# A nanobody against a glutaredoxin family protein

An aspartate in a loop near the C-terminus of this glutaredoxin family protein stands out at the binding site: the starting nanobody surrounds it with arginine, threonine and isoleucine side chains. All structures and binding outcomes here are computed from models of the complex, not measured.

Target sequence: MIDRAYFDRSGATEGDPKVYLYALSDCEHCRAGMAYLDAHRIPYRYVYVDQLPPEVRINFKKEVGRRFYRNLLFPMLELPNGELLFGFEEPIWREKLDLPSL

Starting nanobody: QVQLQESGGGLVQPGGSLRLSCAASGSSISYYILGWYRQAPGKQREQVATINILDQTRYADSVKGRFTISRDNAKNTVYLQMNSLKPEDTAVYYCNARHTLDSGSITNSWGQGTQVTVSS

Predicted complex (target, then binder):
């Protein structure tokens, strides 16, 4: 996966982040996923993959393909149990995290 | 496949405290949404408390402020601390481990239950 040193911390919610969000800098679904985490007061770290060095992006894509048998689909949310969620789908994120309806 | 065994139930006076334990085996509890549910005679089973993989907790309104769910991943055990017990808390309490697959399908594992009786 991507070196944790590349990640920024979300500023909206206090606490130790336990999830990592992979995003693109100009991405509506990524903004929707971030807003969803903020609404549930979940602190997270994030990285804009399109702003990483090319070799880091290429290796990341290869690793995701090897481990999960999937192409990249942004945003991606890395959970503490090692699962990776592909794309923002509110019902999936809500069930996986046992979150209340807002 | 995770197997769950509850313990710590019993008879307690109103206002008393009780701590339930749920020992898990066969899999690590770190992969699951964990919960306590209860069922009183003639009533449907209800959610009491859950703790997600991020350690965020949810409680039924009827127990909020009195009950605390926690987990110890090193001991593979889930707890329910029950304080200020009332007769209406009388029920069989069940431990649950839930995992949601990528498809959205939900798998559940249940313990056998432990009786809690709060006598007036």

Residues are numbered sequentially along each chain, not by an antibody scheme, and the aspartate is target D98. Mutations are always in the binder. Each mutant is compared with the parent sequence, meaning the best design so far.

## Around the CDR loops

Suppose the parent sequence acquires G104Q in CDR3. Which way does binding move?

Prediction: Sharply downward, most likely. Binder G104 has no lasting contact with the target, yet the mutant cannot be placed reliably. Contacts do not explain this, though the loop may need the backbone freedom of glycine. G104 stays.

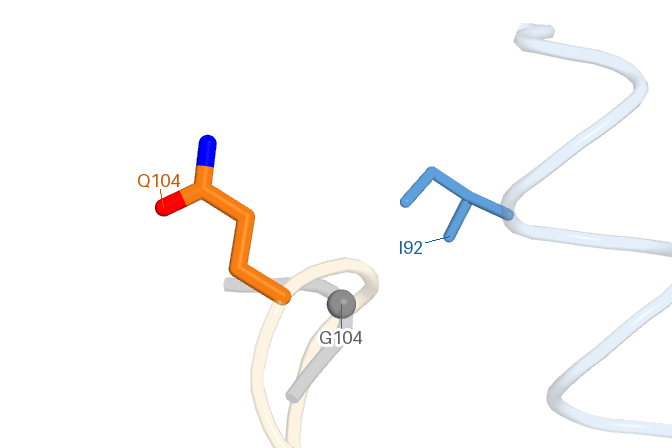
G104Q is overlaid on the parent's pose near target I92, with the old residue gray, the new one orange and the target blue. Dashes in these pictures mark polar contacts in a single prediction; a bond that most other predictions lack is treated as absent in the text.

True or false: Y31E in CDR1 changes binding very little.

Prediction: False; binding deteriorates greatly. Binder Y31 rests against target N81, while the glutamate mutant has no dependable binding mode. A negative charge may be unwelcome beside a stretch of the target that includes E83. The mutation is dropped.

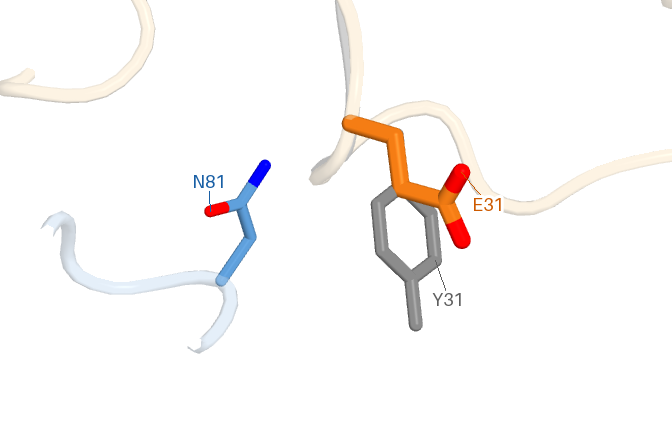
Y31E is shown with target N81.

Which direction does binding move with L54Q in CDR2?

Prediction: Far downward. Binder L54 nestles among target K18, V19, I42, P80 and L97, and with glutamine no convincing complex forms. A polar amide is probably a poor match for this largely hydrophobic patch, so leucine stays.

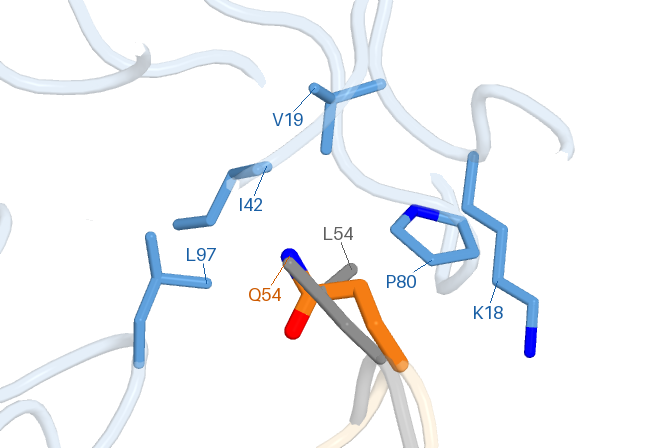
L54Q is overlaid on the parent's pose among target K18, V19, I42, P80 and L97.

If the parent sequence gains D55E in CDR2 and L101F in CDR3, where does binding go?

Prediction: Steeply downward, most likely. Binder D55 only grazes target K18, as binder L101 does target K96. With both side chains enlarged, the nanobody's placement becomes uncertain. Such light contacts do not explain the loss, and neither mutation can be blamed alone. Both are discarded.

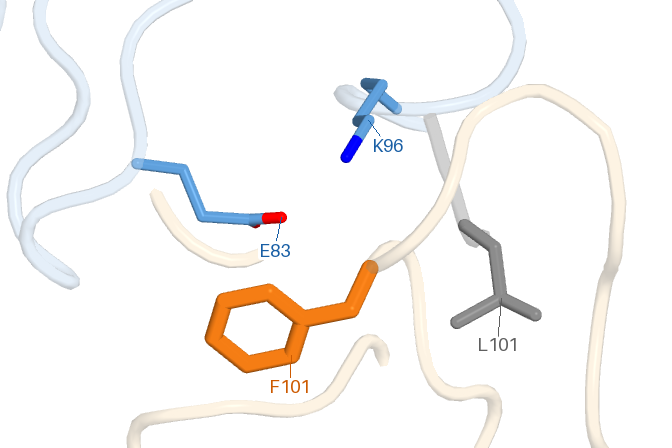
L101F is shown with target E83 and K96.

True or false: I33V in CDR1, together with Q56D in CDR2, leaves binding much the same.

Prediction: False; binding deteriorates. Valine lies against target D98 just as isoleucine does. Binder Q56 brushes target H40, R41, I42 and L99, whereas D56 forms a salt bridge with target K18.

Elsewhere, binder S30 gains a backbone hydrogen bond to target N81, and binder N52 meets target D98. However, binder I53, L54 and R58 lose contact with target L97, V19 and P100, respectively. The lost packing may outweigh the gains, but this pair cannot show which mutation is responsible. The parent sequence stands.

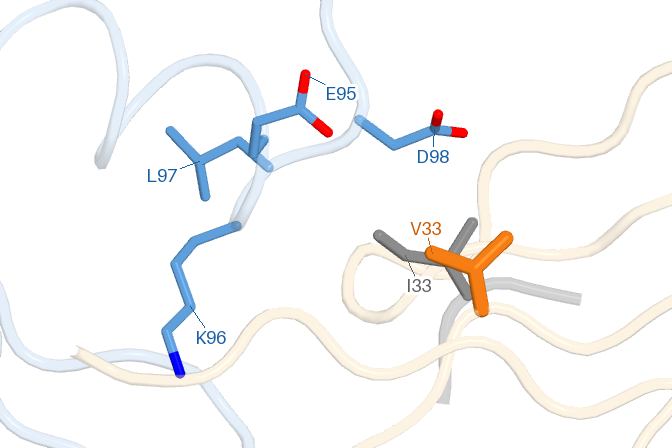
I33V is shown with target E95, K96, L97 and D98.

Which way does binding move with I106F in CDR3?

Prediction: Downward, by a wide margin. Binder I106 leans on the target's helical residue E95, and the phenylalanine mutant finds no well-defined fit. The larger, rigid ring may not suit the space beside the helix. Isoleucine is retained.

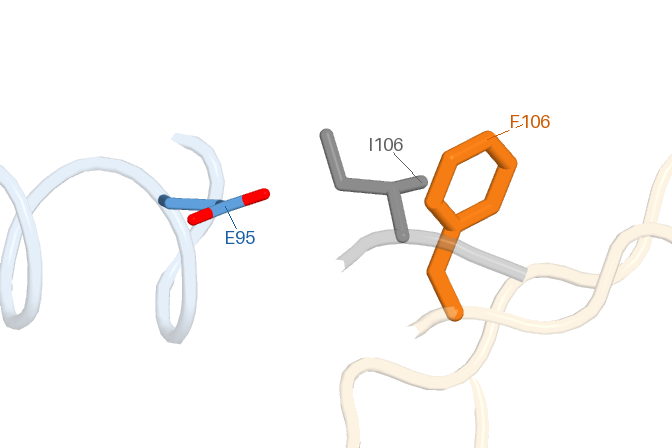
I106F is shown with target E95.

Suppose the parent sequence takes on Y31S in CDR1 and I53L in CDR2. Where does binding move?

Prediction: Probably nowhere; it stays about flat. Serine only skims target N81, where tyrosine sits snugly. Meanwhile, binder position 53 trades contact with target L79 and L97 for contact with N81. Leucine may make up for the missing ring, or the ring may be dispensable. Neither mutation is carried forward.

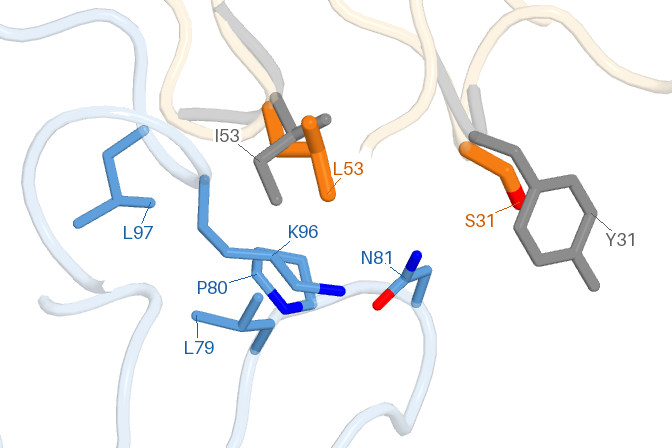
I53L and Y31S are shown with target L79, P80, N81, K96 and L97.

True or false: I33P in CDR1 plus T100S in CDR3 makes little difference to binding.

Prediction: False; binding deteriorates severely. In the parent, binder I33 touches target D98, while binder T100 lies against target E95 and K96 and makes a backbone hydrogen bond to K96. The mutant has no trustworthy docking position. Proline could distort the backbone, and serine lacks a methyl group for packing, so either could contribute. Both are dropped.

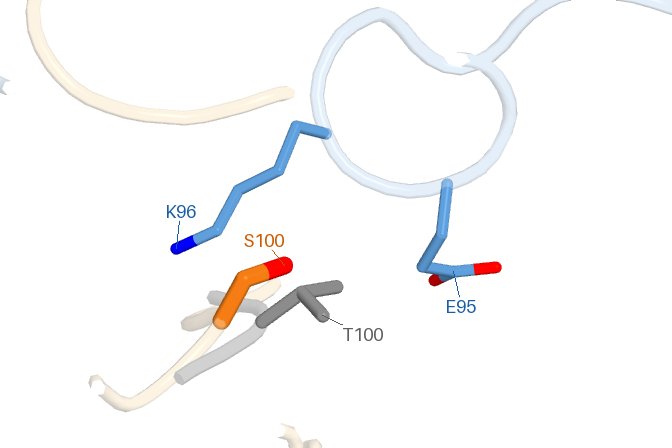
T100S is shown with target E95 and K96.

## CDR1, CDR2 and the target loops around N81 and I42

Which direction does binding move with Y31F in CDR1 and Q56R in CDR2?

Prediction: Upward. Binder F31 keeps the contact with target N81 and adds one with E83. In place of glutamine's glancing contacts, binder R56 hydrogen-bonds to the backbone of target H40 and R41 and lies along I42. Arginine suits such a spot because its long side chain ends in donors for backbone carbonyls.

Binder S30 also gains a backbone hydrogen bond to target N81. Binder D102 loses its salt bridge with target K96 but escapes the like charge of target E83. The two mutations cannot be credited separately here, and both enter the parent sequence.

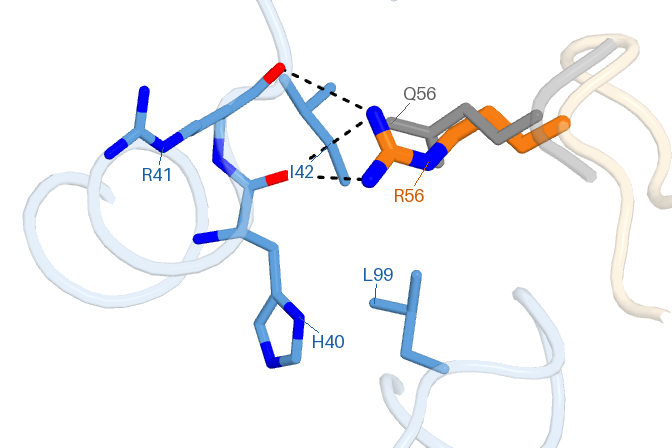
Q56R is shown with target H40, R41, I42 and L99.

If this new parent sequence acquires L54Y in CDR2, which way does binding go?

Prediction: Far downward, most likely. Binder L54 now makes a backbone hydrogen bond to target K18 and fits against V19, I42, P80 and L97. Tyrosine leaves the complex poorly defined. Since glutamine also fares badly, the patch seems to need a nonpolar side chain of about leucine's size. L54 remains.

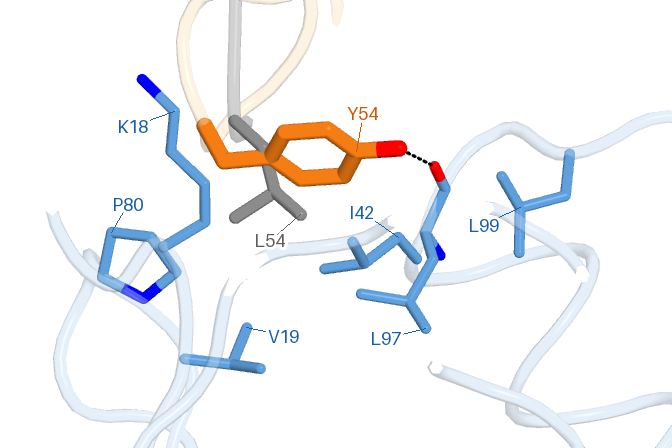
L54Y is shown with target K18, V19, I42, P80, L97 and L99.

True or false: compared with the parent sequence, R56L in CDR2 hardly changes binding.

Prediction: False; binding weakens. Leucine preserves the contact with target I42, but its side chain cannot hydrogen-bond to the backbone of H40 and R41. This suggests that arginine's polar tip adds something beyond packing. R56 is kept.

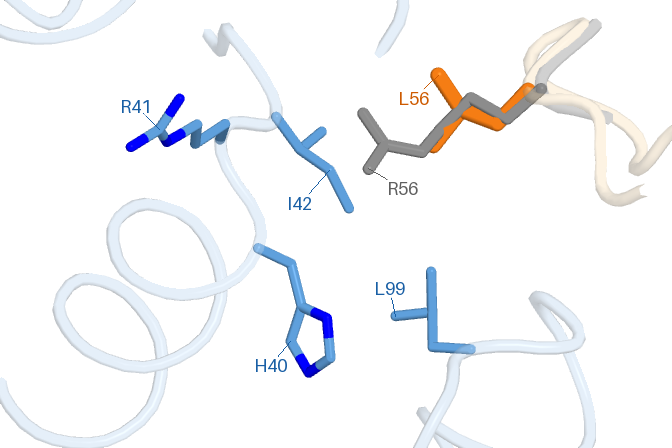
R56L is shown with target H40, R41, I42 and L99.

Where does binding move with N52A and R56L together in CDR2?

Prediction: Sharply downward. Binder N52 touches target L97 and hydrogen-bonds to its backbone, much as binder R56 bonds to target H40 and R41. Without these donors, no reliable complex emerges. R56L alone costs less, so N52 probably matters too, at least when the arginine is absent. The parent sequence is unchanged.

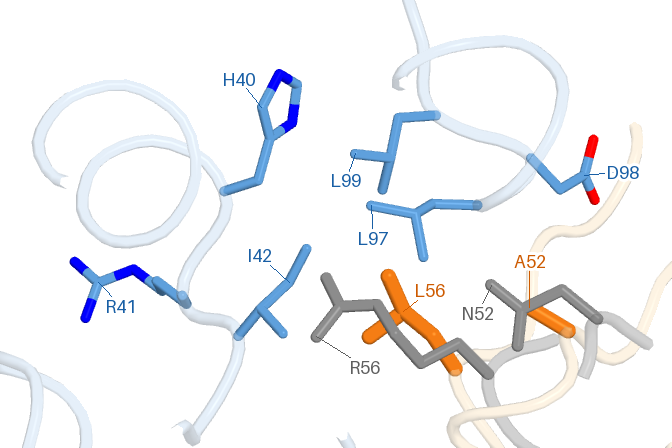
R56L and N52A are shown with target H40, R41, I42, L97, D98 and L99.

## The surroundings of target D98 and the CDR3 loop

Suppose the parent sequence acquires I33V alone in CDR1. Which direction does binding move?

Prediction: Upward, most likely. Valine maintains the contact with target D98, and binder R98 gains a hydrogen bond to the backbone of target E95. The smaller side chain may give that arginine room to settle. This also points to Q56D as the liability in the earlier pairing, although the parent differs. I33V is carried forward.

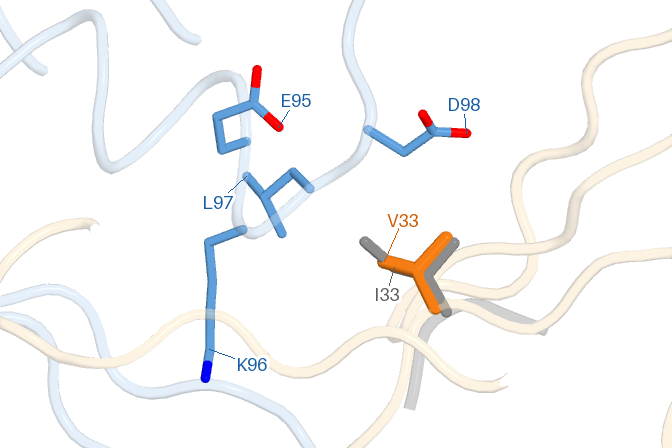
I33V is shown beside target E95, K96, L97 and D98.

True or false: S103N with G104E in CDR3 has little effect on binding.

Prediction: False; binding deteriorates greatly. Binder S103 and G104 lightly brush target I92, and neither replacement holds a contact. So small a change at the interface hardly explains the drop. It fits a need for glycine at 104, as G104Q suggests, but S103N may contribute. Neither is kept.

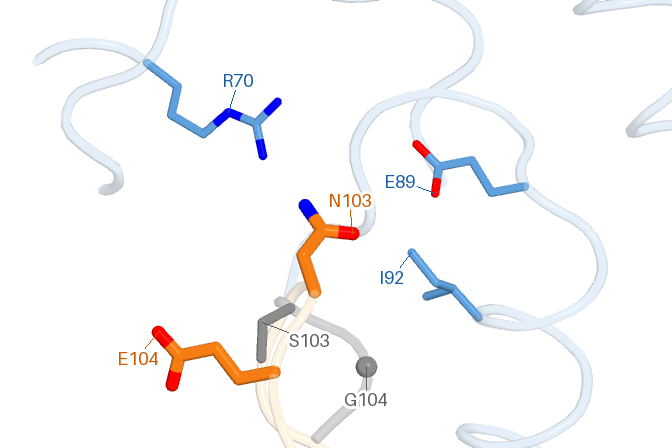
G104E and S103N are shown with target R70, E89 and I92, with the parent overlaid on the mutant's pose.

Which way does binding move with T50D in CDR2?

Prediction: Steeply downward. Binder T50 hydrogen-bonds to target D98, whereas aspartate makes no stable contact. Replacing a hydroxyl donor with a carboxylate probably turns attraction into repulsion.

Other contacts shift as well. Binder N52 moves its packing from target L97 to D98, and binder L54 loses its bond to target K18 and its contact with V19. Binder D102 regains its salt bridge with target K96, along with its closeness to the like-charged E83. Threonine stays.

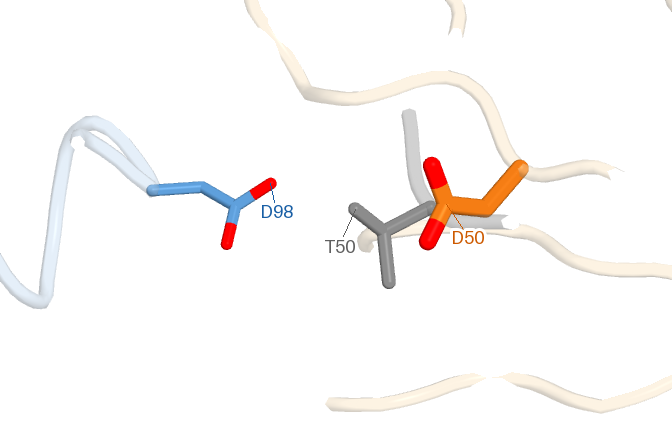
T50D is shown with target D98.

If the parent sequence gains L101G in CDR3, where does binding go?

Prediction: Upward, most likely. Neither leucine nor glycine holds a contact with the target here, so contacts do not account for the gain. Glycine may let the loop adopt a more comfortable shape. L101G joins the parent sequence.

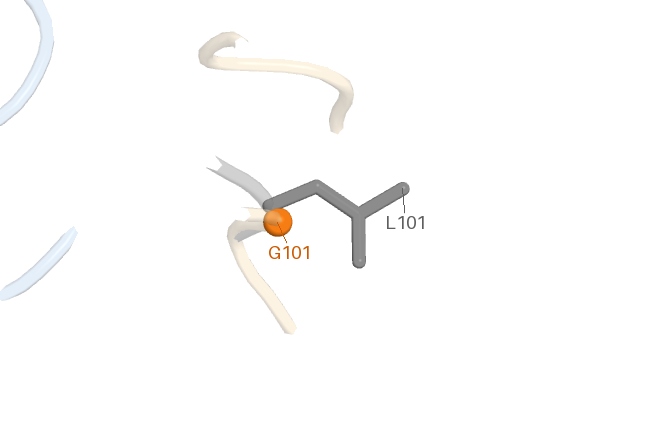
L101G is shown with no target residue close enough to draw.

## What this target wants from a binder

The best design overall carries Y31F, I33V, Q56R and L101G. It is predicted to bind far better than the starting nanobody, and its interface is modelled with confidence.

Final sequence: QVQLQESGGGLVQPGGSLRLSCAASGSSISFYVLGWYRQAPGKQREQVATINILDRTRYADSVKGRFTISRDNAKNTVYLQMNSLKPEDTAVYYCNARHTGDSGSITNSWGQGTQVTVSS

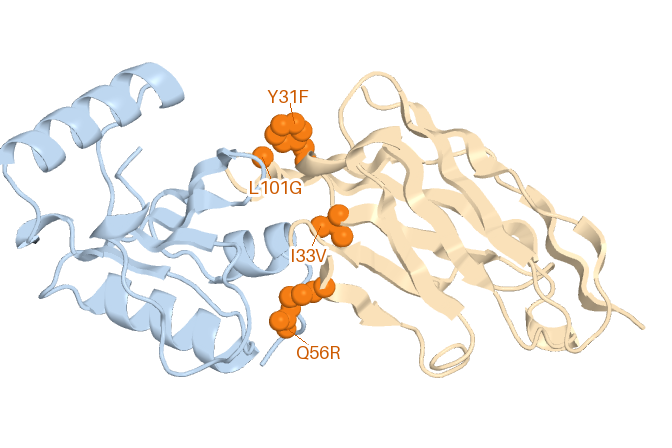
The whole final complex shows the target in pale blue and the binder in pale orange, with the mutated side chains as orange spheres.

Around target D98, the predictions favor hydrogen-bond donors and positive charge: the hydroxyl of binder T50 and salt bridges from binder R58 and R98, with a compact valine at 33. On the adjoining target helix, binder R98, T100 and I106 engage E95, and T100 also holds K96.

In CDR2, they favor leucine at 54 for the hydrophobic patch around target V19, P80 and L97. On either side, binder N52 and R56 supply polar groups that reach the target's backbone, and binder D55 pairs with target K18 in the final model. Phenylalanine at binder position 31 fits against target N81 and E83, though its own contribution is not isolated. Glycine is favored at binder positions 101 and 104, perhaps for loop shape.

The predictions disfavor acidic side chains at binder positions 31 and 50, and probably 56. They also argue against glutamine or tyrosine at 54, phenylalanine at 106, and removing the hydrogen-bond donors at 52 and 56.